# Nanobody variants against a bacterial anti-sigma factor antagonist

The target, a bacterial anti-sigma factor antagonist, has the sequence: MNVQERTYDDIVLIKLDIDRATIKDAEQLKKIFYAKIEQGFKKVIIDLSKVDFIDSTFLGVLVSALKRTINQGGDLKLVGLRQNVRAMFELTRLHRVFEVYTDNNSAINSFK

The starting binder, a nanobody (VHH), has the sequence: ELQLVESGGGLVQAGGSLTVSCAASGRLSDYYNLAWSRQAPGKERELVAGISNDGSTSYADTVKGRFTISRDNAKNTLYLQMNSLKPEDTAMYYCAAVDQRNIFGGKIKIYWGQGTQVTVSG

Backbone model:
Amino acid sequence: MNVQERTYDDIVLIKLDIDRATIKDAEQLKKIFYAKIEQGFKKVIIDLSKVDFIDSTFLGVLVSALKRTINQGGDLKLVGLRQNVRAMFELTRLHRVFEVYTDNNSAINSFK
Amino acid sequence: ELQLVESGGGLVQAGGSLTVSCAASGRLSDYYNLAWSRQAPGKERELVAGISNDGSTSYADTVKGRFTISRDNAKNTLYLQMNSLKPEDTAMYYCAAVDQRNIFGGKIKIYWGQGTQVTVSG
Repeated sequence: MNVQERTYDDIVLIKLDIDRATIKDAEQLKKIFYAKIEQGFKKVIIDLSKVDFIDSTFLGVLVSALKRTINQGGDLKLVGLRQNVRAMFELTRLHRVFEVYTDNNSAINSFK
Repeated sequence: ELQLVESGGGLVQAGGSLTVSCAASGRLSDYYNLAWSRQAPGKERELVAGISNDGSTSYADTVKGRFTISRDNAKNTLYLQMNSLKPEDTAMYYCAAVDQRNIFGGKIKIYWGQGTQVTVSG
């Protein structure tokens, strides 16, 4: 899985540079996310702007990641839900659970 | 394990009406979010209408005012009433069910039907 990481003060941004996010990618995202939590990050942005498809396993990892960041006093926010991905969030009502932004700057500013 | 079977598709003239149905093989409990999606040839699958487990409904802008989603839990059936049909409504129509009890457990399960073809002739 191709991933780009950037840090903005105490915020980590994880951009998924993949077209389809499935079970294999979910396991890799989980590893990356937990490594950032162990490094002390509590403010996480996951950028999905390049992703055209996600399956239910990947959605489950996002939910688990959100629960973990909240339990540690932080938050996890999403950027860039394309039409097919947004439809999956709406179908599962997860659009009501996650804070979703159209661009990285908006998501970063939401923490300040 | 929930299985979904769509029916009621067919050929209809523009301006006409059609109801498609989705029968569930198991109990269609109030903890399922239900939806209709459609896919036209050469296009991406799009969400057309949804009805959540609390009864609230949502519609794509392209079908608002023309389509009505409903559920009958006693009959284990989801419906889509389509009025004022247009040729651009031509698509394979799929029903979907999401078990809302599992969302925060991280195990999200989505059941899809096989689809029913709706063709609107001008």

The site is mostly helical. It comprises a target segment bearing S56, L59, G60, V63 and K67, a second stretch from Q83 to V97, and the loop residues R20 and F53. The second stretch mixes hydrophobic side chains (M88, L91, L94, V97) with charged ones (E90, R93, R96).

All structures and binding outcomes described here are computed, and none has been measured. Each candidate is made from and compared with the parent, the best design up to that point. Edits are always to the binder, and numbering runs sequentially along each chain instead of following an antibody scheme.

## A96W

In the starting design, A96 of CDR3 rests against target L91. With tryptophan in its place, the candidate is predicted to bind worse, and the parent stands. No reliable pose emerges, but the indole ring is probably too large for the space beside L91.

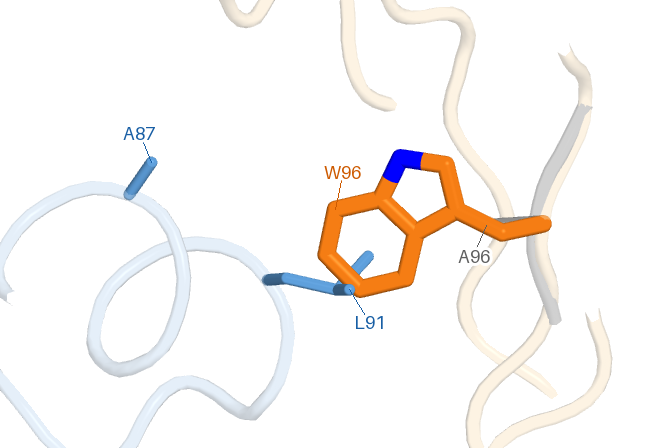
A96W is overlaid on the parent's pose near target A87 and L91, with the old side chain in gray, the new one in orange and target residues in blue. Only one of the repeated predictions is pictured each time, with dashes for its possible hydrogen bonds; the description keeps to bonds found in a majority of the models.

## I103L, G106L and I108S

Within CDR3, I103 contacts target L94, G106 grazes target G60 and S64, and I108 lies against target S56 and L59, its backbone hydrogen-bonded to S56. The candidate carrying I103L, G106L and I108S underperforms in silico and is dropped. Its placement is uncertain. Serine may give up hydrophobic contact at 108, although either leucine could also be responsible.

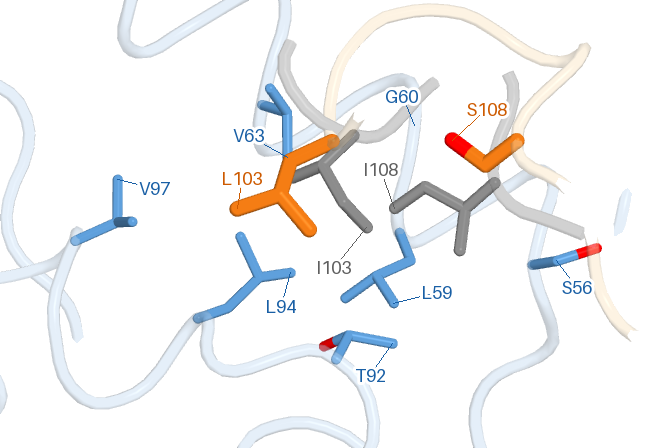
I108S and I103L are shown with target S56, L59, T92 and L94.

## N33W

N33W enlarges a CDR1 residue that only brushes target L91 and R93. The edit is predicted to be damaging and is not kept. With no dependable model of the complex, crowding by the ring is only a plausible explanation.

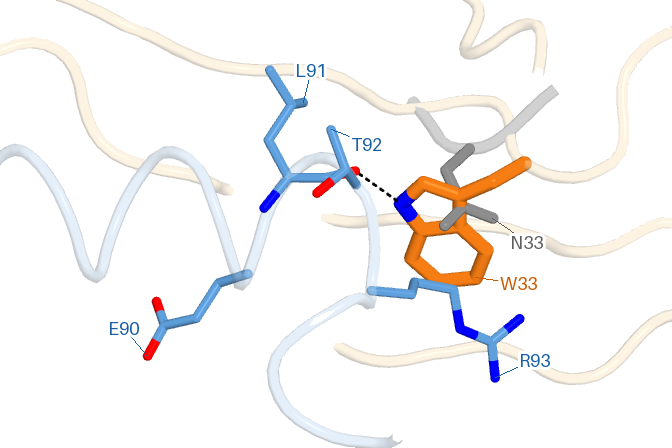
N33W appears beside target E90, L91, T92 and R93.

## N53Q

Binder N53, in CDR2, has no consistent partner on the target, and N53Q lengthens it by a methylene. The edit is predicted to be tolerated, with about the same outcome as the parent, which is retained. Glutamine likewise finds no lasting contact, as might be expected of so conservative a change. Elsewhere, binder I110 meets target S56.

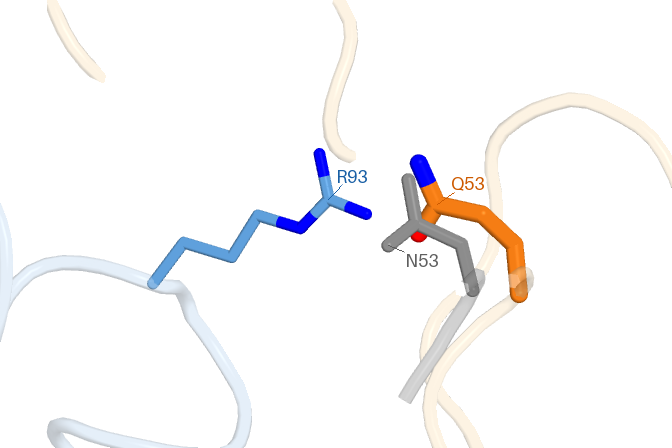
N53Q is shown near target R93, with the parent overlaid on the candidate's pose.

## Q100L

Q100L exchanges a polar CDR3 side chain, in faint contact with target T92 and R93, for a hydrophobic one. This candidate is predicted to bind far better and becomes the parent.

Leucine settles against target R93. Arginine has an aliphatic stem beneath its charged tip, which may suit leucine better than an amide. Other contacts shift too: binder N33 hydrogen-bonds to the backbone of target L91, binder A35 meets the same leucine, and binder E44 reaches target R20. Binder A96 and I110 ease away from L91, and binder I108 loses its backbone bond to target S56. Some of the benefit may therefore come from a reseating of the nanobody.

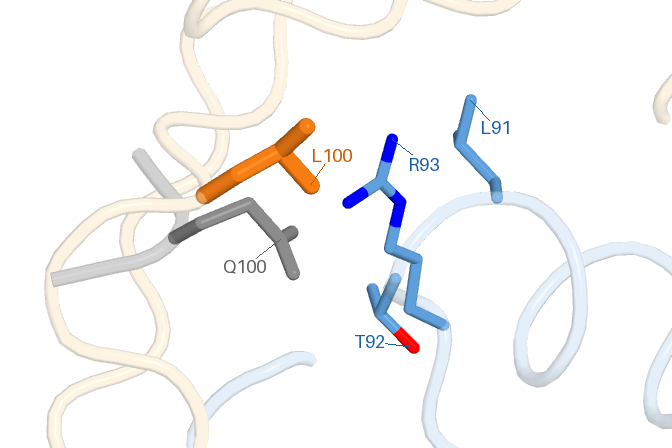
Q100L is drawn with target L91, T92 and R93.

## I103L, F104H and G106V

In the new parent, I103 touches target L94, F104 leans on target V97, and G106 skims target G60 and V63. Together, I103L, F104H and G106V are predicted to be damaging, so none is carried forward.

L103 now lies against target T92 and R93, H104 forms a backbone hydrogen bond to target K67, and V106 only grazes target G60 and S64. Binder I108 and I110 both gain contact with T92. Leaving the hydrophobic L94 and V97 may outweigh these gains, but no single edit can be blamed.

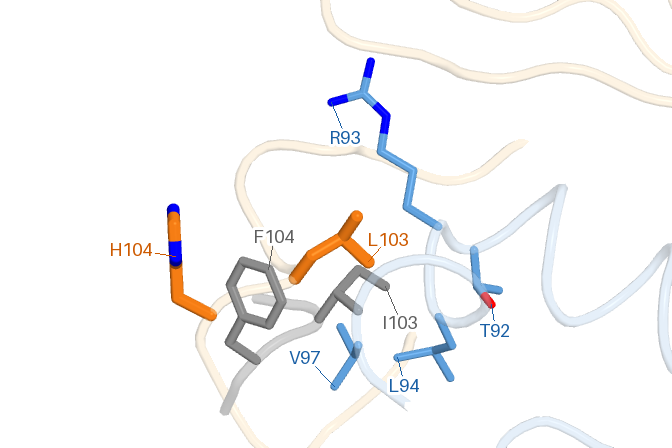
I103L and F104H are shown with target T92, R93, L94 and V97.

## D54E

D54E extends an acidic CDR2 residue that makes no persistent contact with the target. The candidate outperforms the parent in silico and replaces it.

E54 forms a salt bridge with target R96, most likely because the extra methylene brings the carboxylate within reach. Binder N33 also adds a hydrogen bond to the backbone of target E90 and presses against target L91.

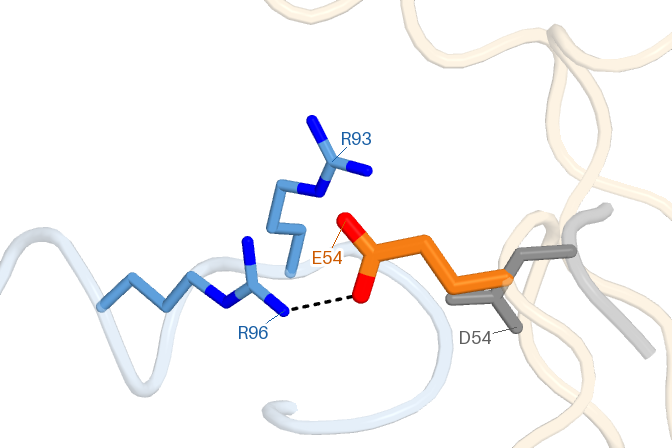
D54E appears with target R93 and R96.

## N33L, N53W and G105T

Binder N33 now bonds to the backbone of target E90 and L91, binder N53 hydrogen-bonds to target R93, and binder G105 lightly touches target K67. With N33L, N53W and G105T, the nanobody is predicted to bind far worse, and the parent is unchanged. The complex cannot be modelled with confidence. Leucine lacks the amide that bonds to the target backbone, a likely cost, though the other edits may contribute.

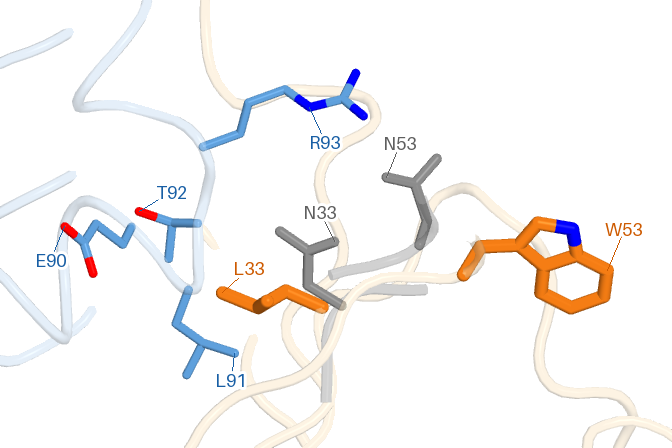
N33L and N53W are overlaid on the parent's pose beside target E90, L91 and R93.

## N33Y

N33Y alone replaces the asparagine that sits against target L91 and bonds to the E90 and L91 backbone. The candidate underperforms by a wide margin in silico and is set aside. Although it yields no trustworthy pose, it agrees with N33W in suggesting that a large ring cannot stand in for a compact amide here.

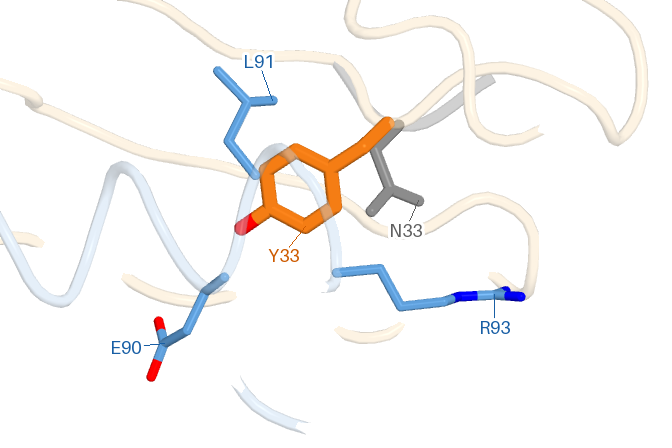
N33Y is overlaid on the parent's pose near target E90, L91 and R93.

## L100G, I103V and I108L

In this parent, L100 contacts target R93, while I103 just reaches target T92 and R93. I108 lies against target S56, L59 and T92, with a backbone bond to S56. The combination of L100G, I103V and I108L is predicted to be severely damaging and is discarded. No clear binding mode is found. Glycine removes the side chain facing R93 and may loosen the loop, but its effect is not isolated.

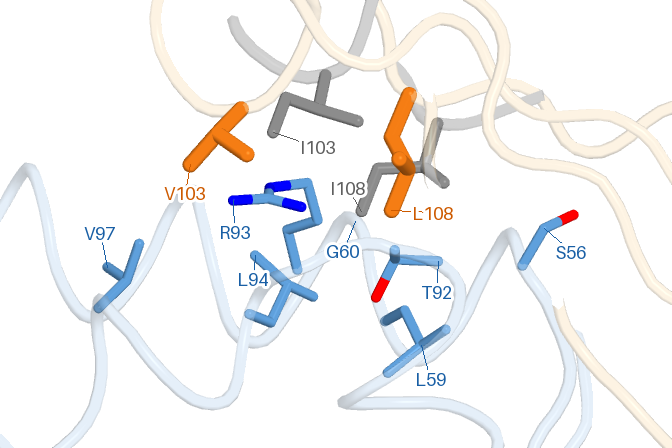
I108L and I103V are drawn with target S56, L59, T92, R93 and L94.

## L100I, I103V and F104L

L100I alters the residue lying against target R93, I103V shortens one that grazes target T92 and R93, and F104L replaces a ring with no stable contact in this parent. The candidate is predicted to bind better, and all three edits pass into the new parent.

I100 keeps the contact with R93, V103 fits against target T92 and L94, and L104 reaches target V97. In CDR2, S58 gains a hydrogen bond to target E90, while N53 loses its bond to R93. The compact aliphatic side chains seem to match the surface around L94 and V97 more closely, though the credit belongs to the set.

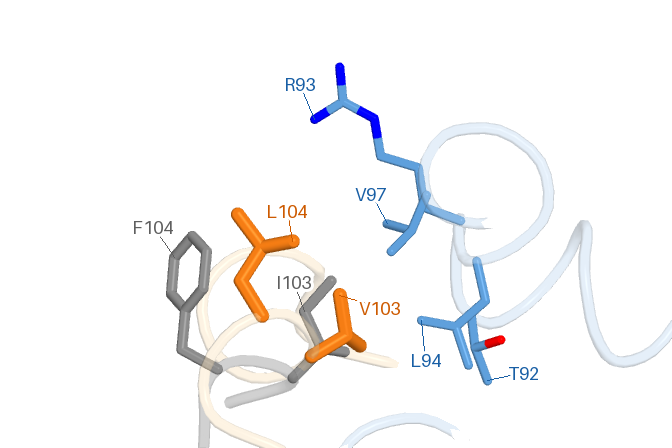
F104L and I103V are shown with target T92, R93, L94 and V97.

## A96F

A96F puts a ring on a residue that now makes only marginal contact with target L91. Predicted binding is far worse, so alanine stays.

F96 does contact target M88 and L91. However, binder N33 loses its bond to the target E90 backbone, binder R45 its backbone bond to target N84, and binder L47 its contact with M88. Taken with A96W, this suggests that bulk here displaces neighbouring parts of the interface.

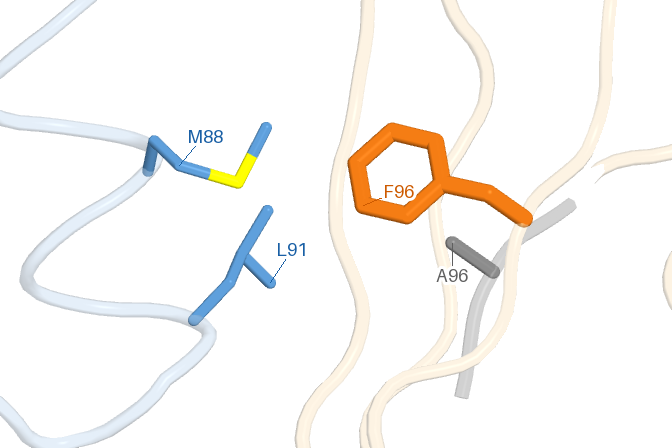
A96F appears beside target M88 and L91.

## V103L

V103L adds a carbon to the valine that touches target T92 and L94. In silico, the candidate greatly underperforms the parent, which is kept.

Leucine holds T92 but loses L94. Binder N33 no longer bonds to target E90, and binder L47 loses both its backbone bond to target N84 and its contact with target M88. Since both side chains are hydrophobic, the likely cause is shape: leucine is longer and branches farther from the backbone.

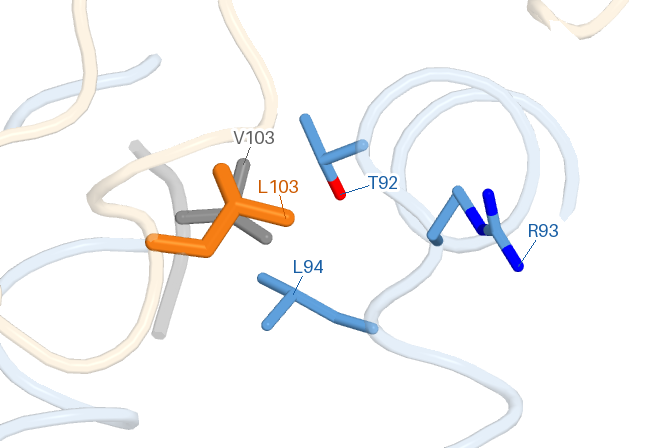
V103L is drawn with target T92, R93 and L94.

## I100Q

I100Q restores the starting glutamine where isoleucine lies along target R93. The edit is predicted to be highly damaging and is not adopted.

Glutamine still contacts R93 and adds a hydrogen bond to the target T92 backbone. Binder N33 gains contact with R93 but loses its bond to target E90, while binder R45 and L47 lose their backbone bonds to target N84. As Q100L suggests, an aliphatic residue here appears to seat the wider interface in a way that a local hydrogen bond cannot.

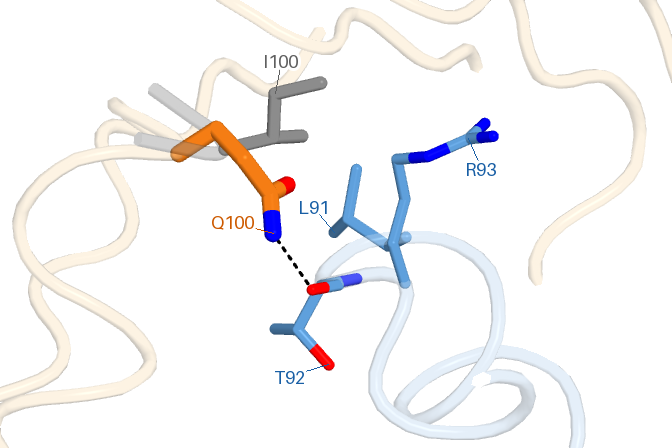
I100Q is shown with target L91, T92 and R93.

## L104D

L104D places a negative charge where leucine meets target V97. The candidate is predicted to bind about as well as the parent, which remains in place.

Aspartate only skims target V63, K67 and V97. Binder I110 gains contact with target T92, and binder S58 loses its bond to target E90. Position 104 probably lies at the rim of the interface, where close contact with V97 adds little.

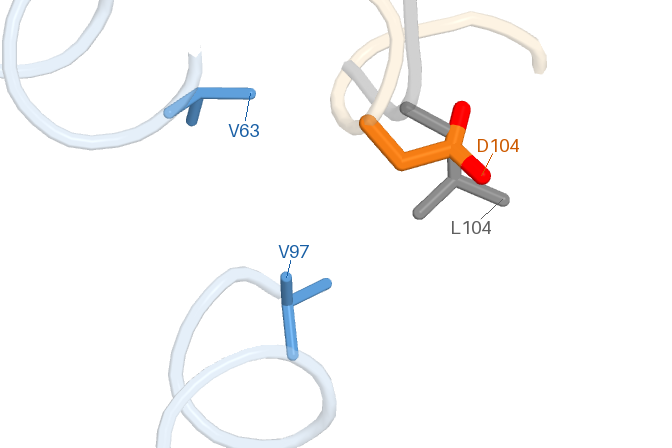
L104D appears near target V63 and V97.

## N33F, A35H and I108Q

Binder N33 bonds to the backbone of target E90 and L91, binder A35 abuts L91, and binder I108 covers target S56 and L59. The candidate with N33F, A35H and I108Q is predicted to bind far worse and is dropped. Its pose is unresolved. Crowding at L91, loss of the asparagine's bonds and a polar group beside L59 are all possible causes.

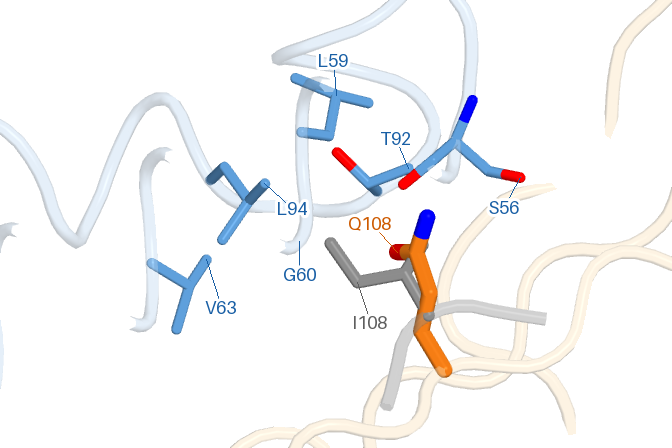
I108Q is overlaid on the parent's pose with target S56, L59, G60 and V63.

## V98F, I100W and V103P

Along CDR3, V98 contacts target L91 and T92, I100 target R93, and V103 target T92 and L94. Combining V98F, I100W and V103P makes the nanobody underperform sharply in silico, and the parent stands. There is no reliable structure to explain this. The rings may be too bulky, or proline may distort the loop.

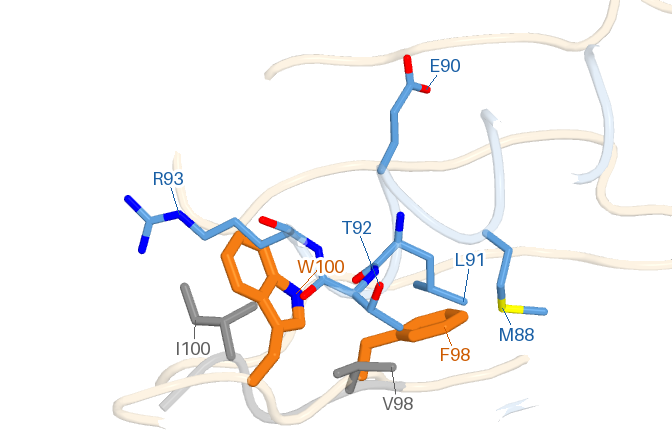
I100W and V98F are overlaid on the parent's pose near target M88, L91, T92 and R93.

## I100N

I100N substitutes a short amide for the isoleucine against target R93. This edit is predicted to be strongly damaging, and isoleucine is retained.

Asparagine scarcely reaches R93, which forms a salt bridge with binder E54. Binder N33 and S58 lose their hydrogen bonds to target E90, and binder V103 leaves target T92. As with glutamine, a polar side chain seems unable to support the surrounding contacts.

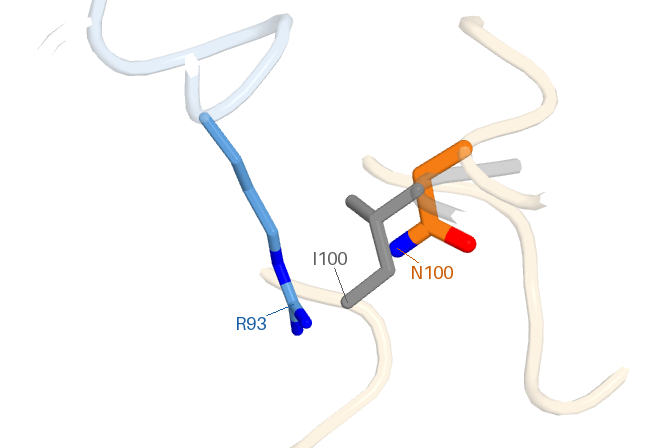
I100N is drawn beside target R93.

## The final design: D54E, Q100I, I103V and F104L

The best design is the candidate made by L100I, I103V and F104L, which also inherits D54E. It is predicted to bind far better than the start, with a confidently modelled interface.

Its sequence is: ELQLVESGGGLVQAGGSLTVSCAASGRLSDYYNLAWSRQAPGKERELVAGISNEGSTSYADTVKGRFTISRDNAKNTLYLQMNSLKPEDTAMYYCAAVDIRNVLGGKIKIYWGQGTQVTVSG

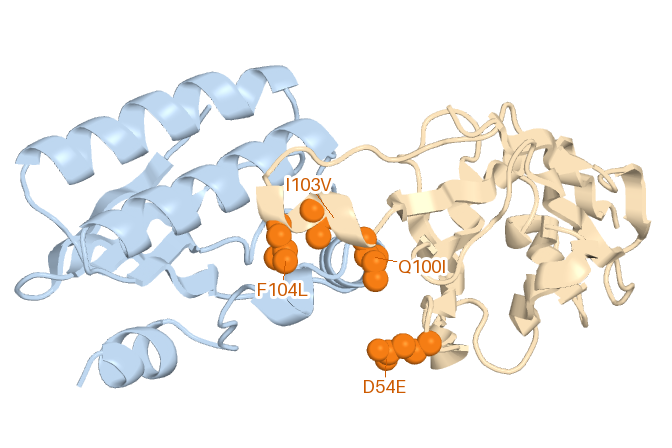
The whole final complex is shown with the target in pale blue, the binder in pale orange and the side chains that differ from the start as orange spheres.

## What the predictions favor

The modelled interface centres on target L91, which is surrounded by binder N33, A35, L47 and V98. The predictions favor asparagine at binder position 33, bonded to the target E90 and L91 backbone, and a small residue such as alanine at 96. They also favor leucine or isoleucine at 100 against target R93, glutamate at 54 to reach target R96, and valine over leucine at 103 against target T92 and L94.

In the framework, binder R45 and L47 make backbone bonds to target N84, but neither is varied. Binder A35, V98 and I108, the last facing target S56 and L59, are changed only in groups, so the case for keeping each is less direct. Binder position 104 accepts aspartate as well as leucine, and 53 tolerates glutamine in the starting design.

The predictions argue against aromatic bulk at binder positions 33 and 96, amides at 100 and leucine at 103. They also caution against judging an edit by its own new contacts, since a local gain can come with losses across the rest of the interface.